Redesigning a nanobody against a bacterial DNA methyltransferase domain

An arginine on a loop of the target lay against the nanobody's first binding loop, offering both a positive charge and a long side chain to pack against. The target was a bacterial 6-O-methylguanine DNA methyltransferase, DNA binding domain protein, possibly a single domain of it. All structures and binding effects described here were computed, and none was measured.

Target sequence: MKNKKDNIFEEIYKIVKKIPCGKVATYGQIAIMIGNPRLSRVVGYAMSSCPYKDVPCHRVVNRFGELAKTFGENGSEEQKIRLENEEVYVEESGCVDLKEYIWNGK

Starting nanobody: EVQLVESGGGLVQPGRSLTLSCAASGFTISNVPMGWYRQAPGKQRELVAAISGGITYYADSVKGRFTISRDNAKNSIYLQMNSLRPEDTALYYCAAFIFTRDEDSEYWGQGTQVTVSS

The predicted pose of the binder on its target:
């Protein structure tokens, strides 16, 4: 039974579900949307711990656009494949161009 | 050598406006979570507004009156404060939250005083 207050990971997952296909968000953007800019690392933990297949955790990257080294079974390569299937280009450096792909929250 | 330098505080009458500025150096602000906090005497520091990558947040007490903005060319964030009330009297701080693989760092300015009094 959930208590009266929302679990912070569940709030994070609700926000992540809103990220459109073909876009990415940063850990910091998610932290801002839950109302606490200190929580970027907590967002990262929520992404690595996500138990839900329908939450697009692969769409979350760091402030440089870098993919997570420990994403899924195959690390950043698995995240790259998922992003490229959504037509988000991953550069040879392992980064997404945030100027092109960053979500504006709408 | 990250530095945050606030400016724009002062003494104003209720109902007036002020704009606070925070100039950042030592990092590029574009996708760094940044915000304005305030602390009134005897109270805990509280988040007023925050911004990252074009996404903004406002405390309920300031929604509709305050606007946070970012100017990447000047590497600065701003807080436009309209319809000021005595309850907005506080020391206002700019903060940036920089997280790397090896370390999490919070950077704070020295603060700029806003006093709203007749």
């Amino acid at each position: 039974m959930k208590n009266k207050k929302d679990n912070i990971f569940e709030e994070i997952y609700k926000i992540v579900k809103k990220i459109p296909c073909g876009k990415v968000a940063t850990y910091g953007q998610i932290a801002i949307m839950i109302g606490n800019p200190r929580l970027s690392r907590v967002v990262g933990y929520a992404m690595s711990s996500c138990p839900y297949k329908d939450v697009p955790c692969h769409r979350v990257v760091n402030r440089f656009g870098e993919l997570a080294k420990t994403f899924g079974e195959n690390g950043s390569e698995e995240q790259k494949i998922r992003l490229e299937n959504e037509e988000v280009y991953v550069e040879e450096s392992g980064c997404v161009d945030l100027k092109e792909y960053i979500w504006n929250g709408k | 050598e990250v530095q945050l330098v606030e400016s724009g505080g002062g003494l104003v009458q209720p109902g007036r406006s002020l704009t606070l500025s925070c100039a950042a150096s030592g990092f590029t602000i574009s996708n760094v979570p940044m915000g304005w906090y305030r602390q009134a005497p005897g109270k805990q520091r509280e988040l007023v507004a925050a911004i990252s990558g074009g996404i903004t947040y406002y405390a309920d007490s300031v929604k509709g009156r305050f606007t946070i903005s970012r100017d990447n060319a000047k590497n600065s964030i701003y807080l436009q404060m309209n319809s000021l009330r005595p309850e907005d009297t506080a020391l206002y701080y700019c903060a940036a939250f920089i997280f790397t693989r090896d370390e999490d760092s919070e950077y704070w300015g020295q603060g700029t005083q806003v006093t709203v009094s007749s």

Numbering is sequential along each chain and follows no antibody scheme. The arginine was target Arg63, met by CDR1, the first of the nanobody's three binding loops. CDR2 covered the target helix bearing Gln29, Ile32 and Met33, while CDR3 reached target Pro37, Arg38, Ser40 and Arg41. Every mutation was made in the nanobody, and each trial was compared with the best design so far, called the baseline.

Trial 1 put tryptophan in place of both Val32 in CDR1, which rested against target Arg63, and Phe99 in CDR3, which lay on target Arg38 and Ser40. In the prediction, this variant seemed to bind far less strongly than the baseline. Trp32 still met Arg63, Trp99 touched target Tyr27, Ser40 and Arg41, and framework Leu47 gained target Gly35. The large rings may have fitted poorly, but neither could be blamed alone.

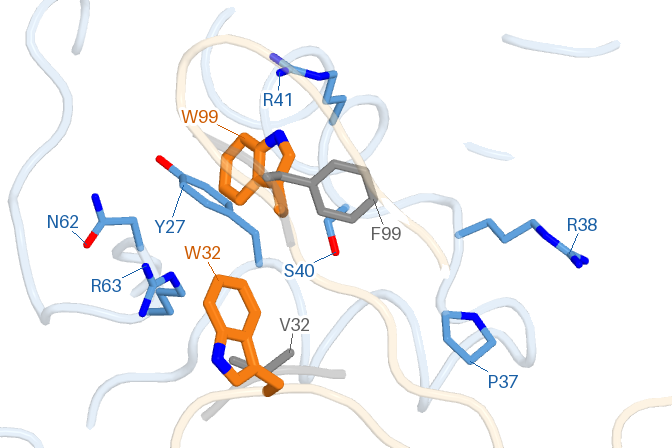
Tryptophan in place of Val32 and Phe99 near target Tyr27, Arg38, Ser40, Arg41 and Arg63, with old side chains gray, new ones orange and target residues blue. Throughout, dashed lines are the polar contacts of just the one model drawn; the discussion ignores those that don't recur across predictions.

Trial 2 placed two mutations in CDR2: phenylalanine in place of Ser52, which touched target Gln29 and Ile32, and lysine in place of Tyr57, which covered target Gly35. The predicted outcome for target engagement was a large loss. No reliable binding arrangement emerged. A rigid ring may have crowded the helix, or the lysine may have been unwelcome near an arginine-rich surface.

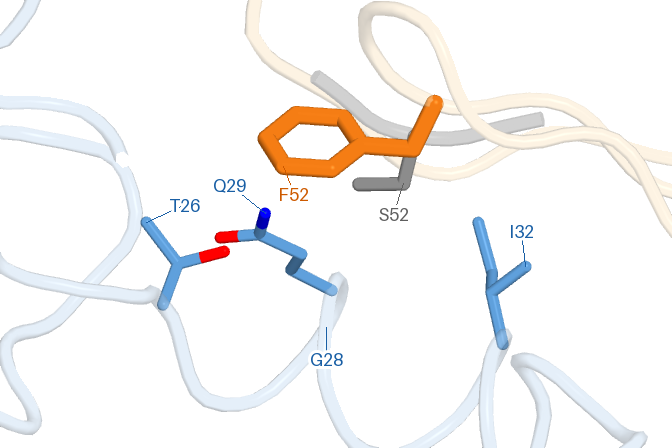
Phenylalanine in place of Ser52, beside target Thr26, Gly28, Gln29 and Ile32.

Trial 3 tested leucine in place of Ile98, a CDR3 residue that only grazed target Arg63. According to the model, this probably did not alter affinity. Leucine remained just as peripheral, as might be expected of a similar side chain. Binder Arg101 gained a salt bridge to target Glu66, but the mutation was not kept.

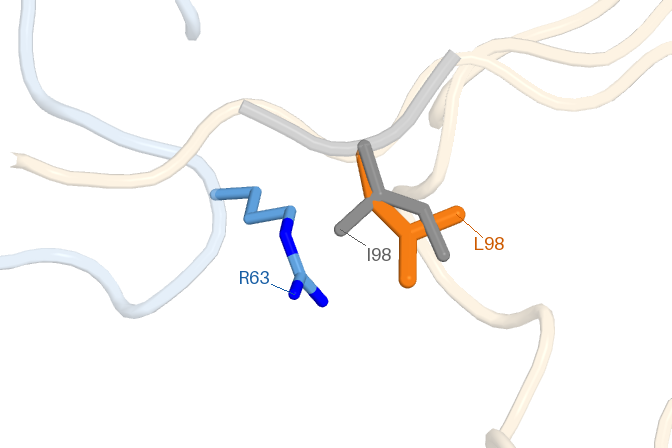
Leucine in place of Ile98, near target Arg63.

Trial 4 put lysine in place of Val32, the CDR1 neighbor of target Arg63. The variant was predicted to bind much less strongly than the baseline and could not be placed confidently on the target. Repulsion between lysine and arginine was a plausible cause, as was the loss of valine's compact shape.

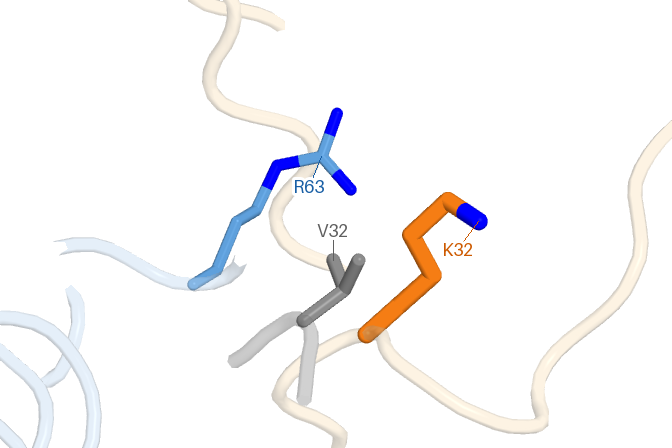
Lysine in place of Val32, near target Arg63.

Trial 5 combined proline in place of Ile55 with aspartate in place of Tyr57. In CDR2, the isoleucine had spanned target Gln29, Ile32, Met33, Asn104 and Gly105, and the tyrosine had met target Gly35. The computed result was a large loss of binding, with no dependable structure for the complex. Proline restricts the backbone and removes an amide hydrogen, so it may have distorted the loop, although its effect was not isolated.

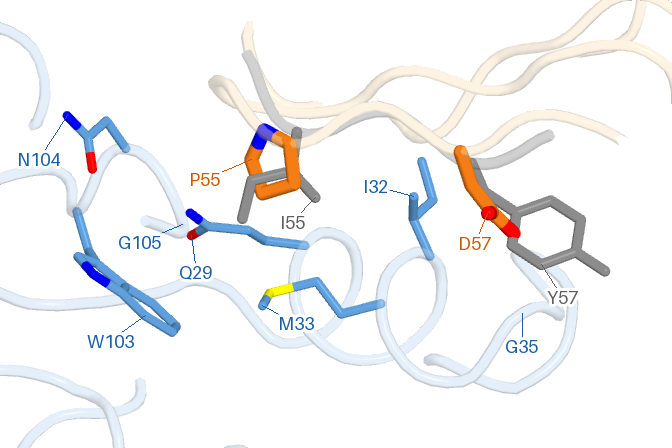
Proline in place of Ile55 and aspartate in place of Tyr57, near target Gln29, Ile32, Met33 and Gly35.

Trial 6 introduced tyrosine in place of Ile51, tryptophan in place of Ile55 and aspartate in place of Glu106. Ile51 in CDR2 had scarcely reached target Ile32, Ile55 had lain across the helix, and Glu106 in CDR3 had packed and formed a salt bridge with target Arg38. By the model's account, the combination probably lowered affinity. Tyr51 stayed marginal, and Asp106 kept the bridge without the packing. Trp55 left target Ile32 and hydrogen-bonded to the backbone of target Trp103, suggesting that it was too large for the original seat.

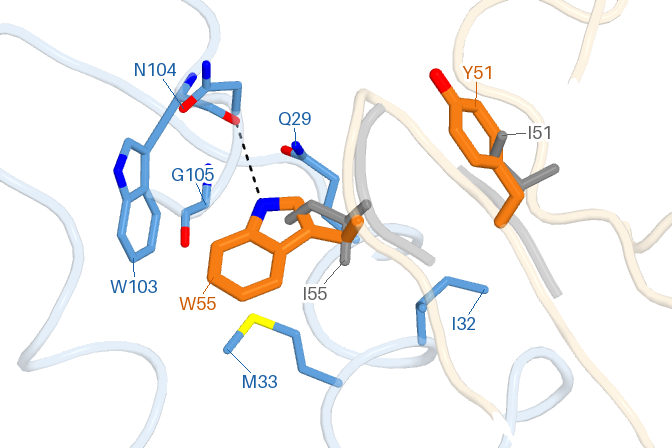
Tryptophan in place of Ile55 and tyrosine in place of Ile51, near target Gln29, Ile32, Met33 and Trp103.

Trial 7 put aspartate in place of both Tyr57, over target Gly35, and Arg101, a CDR3 residue close to the like charge of target Lys69. In the model, the variant seemed to bind about as strongly as the baseline, and it was set aside. Both aspartates made only glancing contact, while binder Ala50 gained target Pro37. Relief of repulsion may have offset lost packing. That Asp57 was tolerated here also cast suspicion on the proline in trial 5.

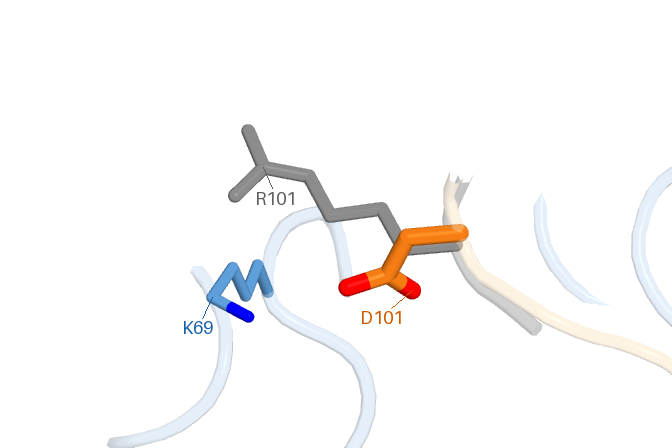
Aspartate in place of Arg101, near target Lys69.

Trial 8 tested valine in place of Ile55, which touched both the target helix and the target's terminal Asn104 and Gly105. The predicted outcome for engagement was an improvement. Valine held on to target Gln29, Ile32 and Met33 but gave up the terminal residues. A smaller branched side chain apparently suited the helix better, despite touching less of the target. Val55 entered the baseline.

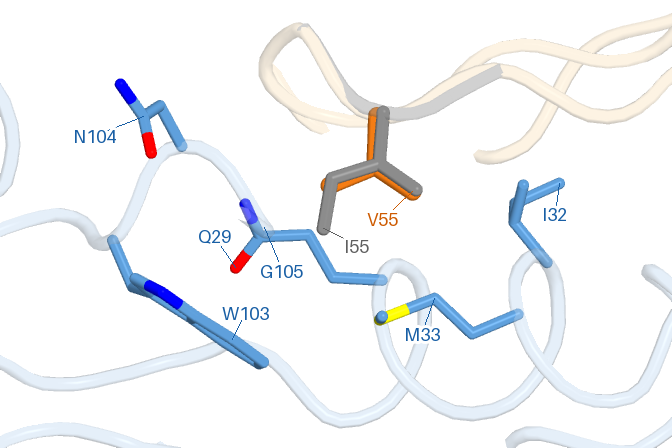
Valine in place of Ile55, with target Gln29, Ile32, Met33, Asn104 and Gly105.

Trial 9 paired tyrosine in place of Val32, against target Arg63, with glutamate in place of Arg101, which now just brushed target Arg41. The model indicated that this probably lowered affinity. Tyr32 still touched Arg63 and Glu101 hardly reached target Lys69, but binder Asn31 lost Arg63 and binder Phe99 lost target Ser40. Taken with trials 1 and 4, this suggested little room for a larger residue at binder position 32.

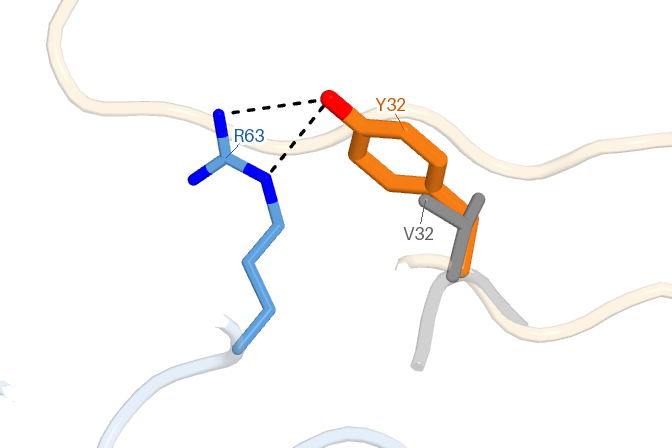
Tyrosine in place of Val32, beside target Arg63.

Trial 10 changed every binding loop, with phenylalanine in place of Pro33, leucine in place of Tyr57 and tryptophan in place of Asp104. The proline had sat on target Gly28, the tyrosine on target Ile32 and Gly35, and the aspartate had formed a salt bridge with target Arg41. Predicted binding was far weaker than for the baseline, and no convincing arrangement was found. Crowding at Gly28 and removal of the charge pair were both plausible causes.

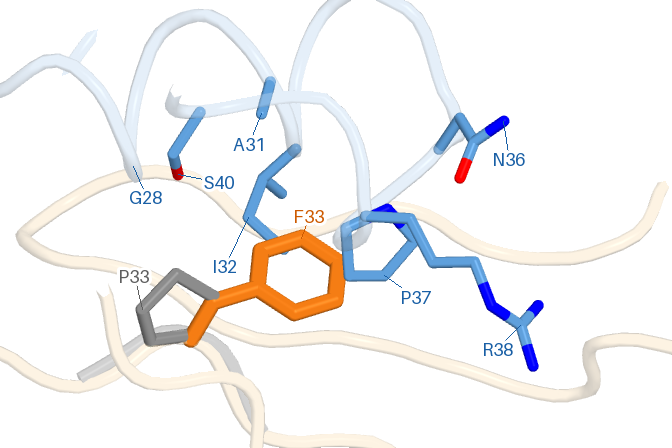
Phenylalanine in place of Pro33, laid onto the earlier design's pose near target Gly28, Ala31, Ile32 and Pro37.

Trial 11 used glutamate in place of Asn31, histidine in place of Pro33 and valine in place of Ile51. The first two had packed against target Arg63 and Gly28 respectively, and the third had skimmed target Ile32. The computed effect on engagement was a large loss, leaving the nanobody's position uncertain. As in trial 10, a larger residue had replaced Pro33, hinting at a tight fit there, although neither trial changed it alone.

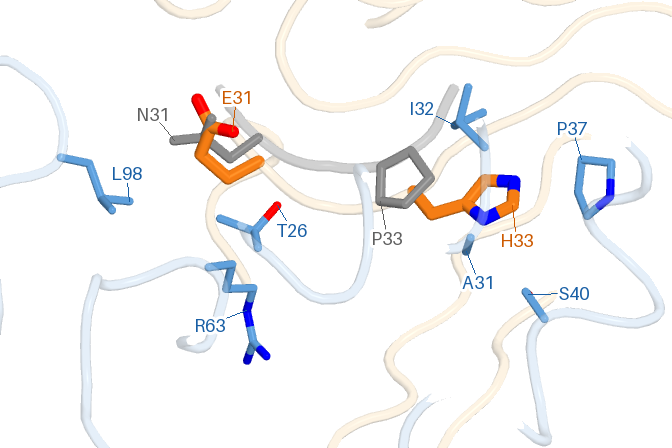
Histidine in place of Pro33 and glutamate in place of Asn31, near target Thr26, Ile32, Pro37 and Arg63.

Trial 12 put glutamate in place of Asp104, the CDR3 partner of target Arg41. According to the model, this probably reduced affinity. The salt bridge survived, but the backbone of binder Thr100 lost its hydrogen bond to Arg41. One extra methylene group may have shifted the arginine or the loop, so preserving charge was apparently not enough.

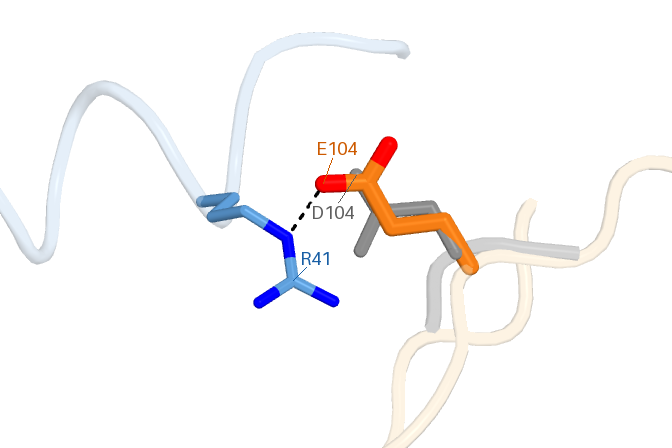
Glutamate in place of Asp104, beside target Arg41.

Trial 13 tested aspartate in place of Phe99, whose ring lay on target Arg38 and Ser40. The variant was expected to bind about as strongly as the baseline and was not retained. Asp99 gave up that packing and only grazed target Arg63. Either the ring contributed little, or a negative charge among the arginines made up for it.

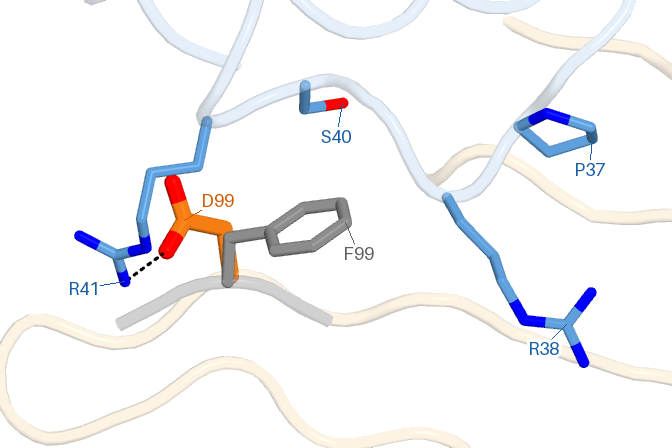
Aspartate in place of Phe99, near target Pro37, Arg38, Ser40 and Arg41.

Trial 14 brought phenylalanine in place of Gly53 in CDR2 and asparagine in place of Thr100 in CDR3. The old residues had hydrogen-bonded through their backbones to target Gln29 and Arg41 respectively. The modelled outcome was an improvement in binding. Phe53 lay against target Thr26, Gln29, Leu98 and Ile102. Asn100 hydrogen-bonded to target Arg63, as now did binder Asn31 and the backbone of binder Phe99. Meanwhile binder Val32 left Arg63, and binder Ser52 and Val55 left target Ile32. The gain could have come from newly buried nonpolar surface, the hydrogen bonds or both. Both mutations joined the baseline.

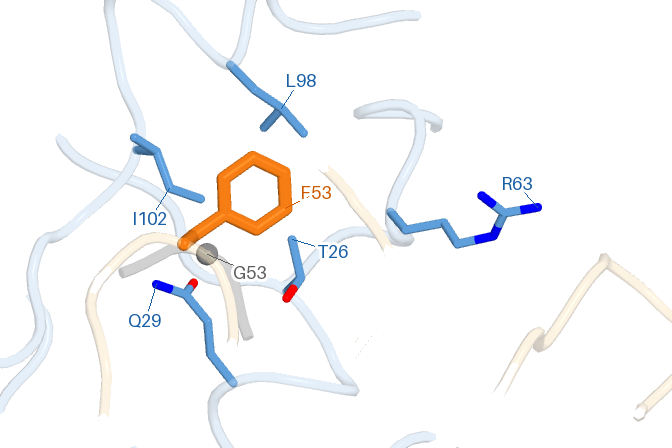
Phenylalanine in place of Gly53, among target Thr26, Gln29, Arg63, Leu98 and Ile102.

Trial 15 combined tyrosine in place of Asn31, aspartate in place of Thr56 and methionine in place of Tyr57. Asn31 had hydrogen-bonded to the side chain and backbone of target Arg63, Thr56 had brushed target Ile32, and Tyr57 had covered target Ile32 and Gly35. The model suggested that affinity was probably unchanged, so the baseline stood. Asp56 and Met57 matched their predecessors' contacts. Tyr31 traded the hydrogen bonds for packing with target Leu98 and Ile102, while binder Phe53 lost much of its own packing. The rings may have competed for one patch.

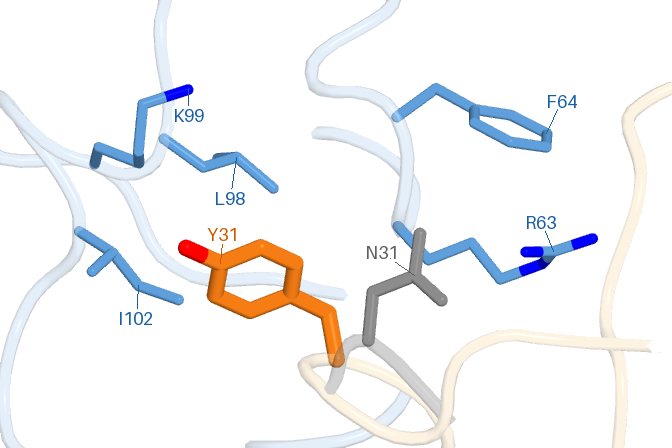
Tyrosine in place of Asn31, near target Arg63, Leu98 and Ile102.

Trial 16 put proline in place of Phe97, which rested on target Pro37 and Arg38 from the base of CDR3. In the prediction, this variant seemed to bind far less strongly than the baseline, and it yielded no trustworthy complex. Loss of the ring, a constrained backbone or both could have been responsible.

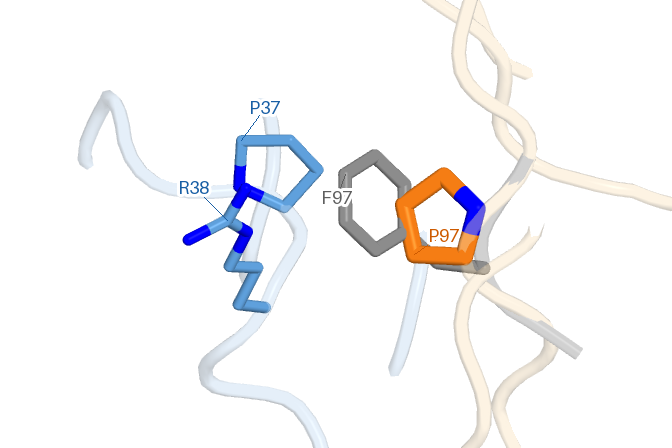
Proline in place of Phe97, beside target Pro37 and Arg38.

Trial 17 paired tyrosine in place of Phe97, on that same target loop, with aspartate in place of Glu106, the salt-bridge partner of target Arg38. The predicted outcome for engagement was a loss. Asp106 kept the bridge, but Tyr97 exchanged target Pro37 for Ser40, and binder Phe99 moved from target Arg38 and Ser40 to Arg41. The added hydroxyl may have displaced both rings, though tyrosine was not tested alone.

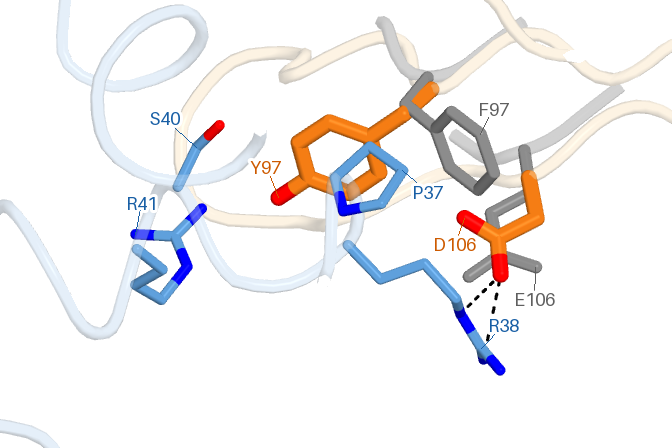
Tyrosine in place of Phe97 and aspartate in place of Glu106, near target Pro37, Arg38, Ser40 and Arg41.

Trial 18 introduced tyrosine in place of Ser30, leucine in place of Ser52 and aspartate in place of Glu106. Ser30 in CDR1 had made no lasting contact, Ser52 had touched target Gln29, and Glu106 had paired with target Arg38. According to the model, the combination probably raised affinity. Tyr30 reached target Lys99, Leu52 covered target Gly28 and Gln29, and Asp106 preserved the salt bridge. Binder Ala50 gained target Pro37, and binder Val55 regained target Ile32. The added packing was a likely explanation, but no single mutation could be credited. All three were kept.

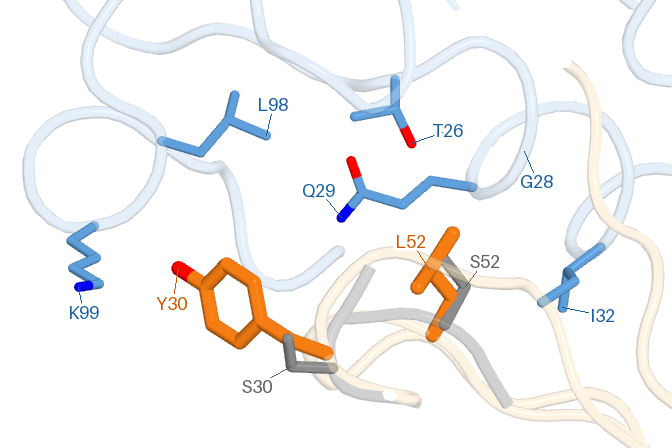
Leucine in place of Ser52 and tyrosine in place of Ser30, near target Gly28, Gln29, Ile32 and Lys99.

That variant was the best design overall, carrying Tyr30, Leu52, Phe53, Val55, Asn100 and Asp106. Its interface was modelled with confidence, and its predicted binding was far better than that of the starting nanobody.

Final nanobody: EVQLVESGGGLVQPGRSLTLSCAASGFTIYNVPMGWYRQAPGKQRELVAAILFGVTYYADSVKGRFTISRDNAKNSIYLQMNSLRPEDTALYYCAAFIFNRDEDSDYWGQGTQVTVSS

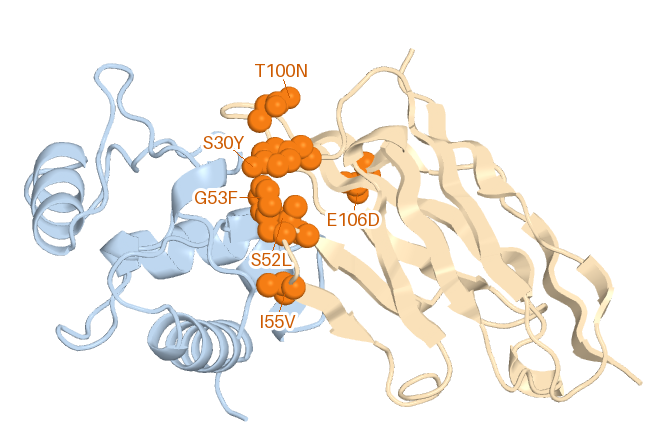
The final complex, with the target pale blue, the binder pale orange and side chains that differ from the start as orange spheres.

The predictions favored closely fitted nonpolar side chains along the target helix from Gly28 to Met33: the binder's original Pro33, leucine at position 52 and the small, branched valine at 55. Aromatic residues flanked them, with binder Phe53 reaching target Leu98 and Ile102, Tyr30 on target Lys99, and Phe97 on target Pro37 and Arg38. The target's arginines were best served by polar partners: asparagines at binder positions 31 and 100 for Arg63, aspartate in preference to glutamate at 104 for Arg41, and an acidic residue at 106 for Arg38. Of the retained mutations, only Val55 was tested alone.

Binder positions 57, 98, 99 and 101 accepted some replacements with little predicted effect. The predictions disfavored lysine at binder position 32 and proline at 97 and, less certainly because other mutations accompanied them, large rings at 32, 33, 52 or 55, proline at 55 and tyrosine at 97.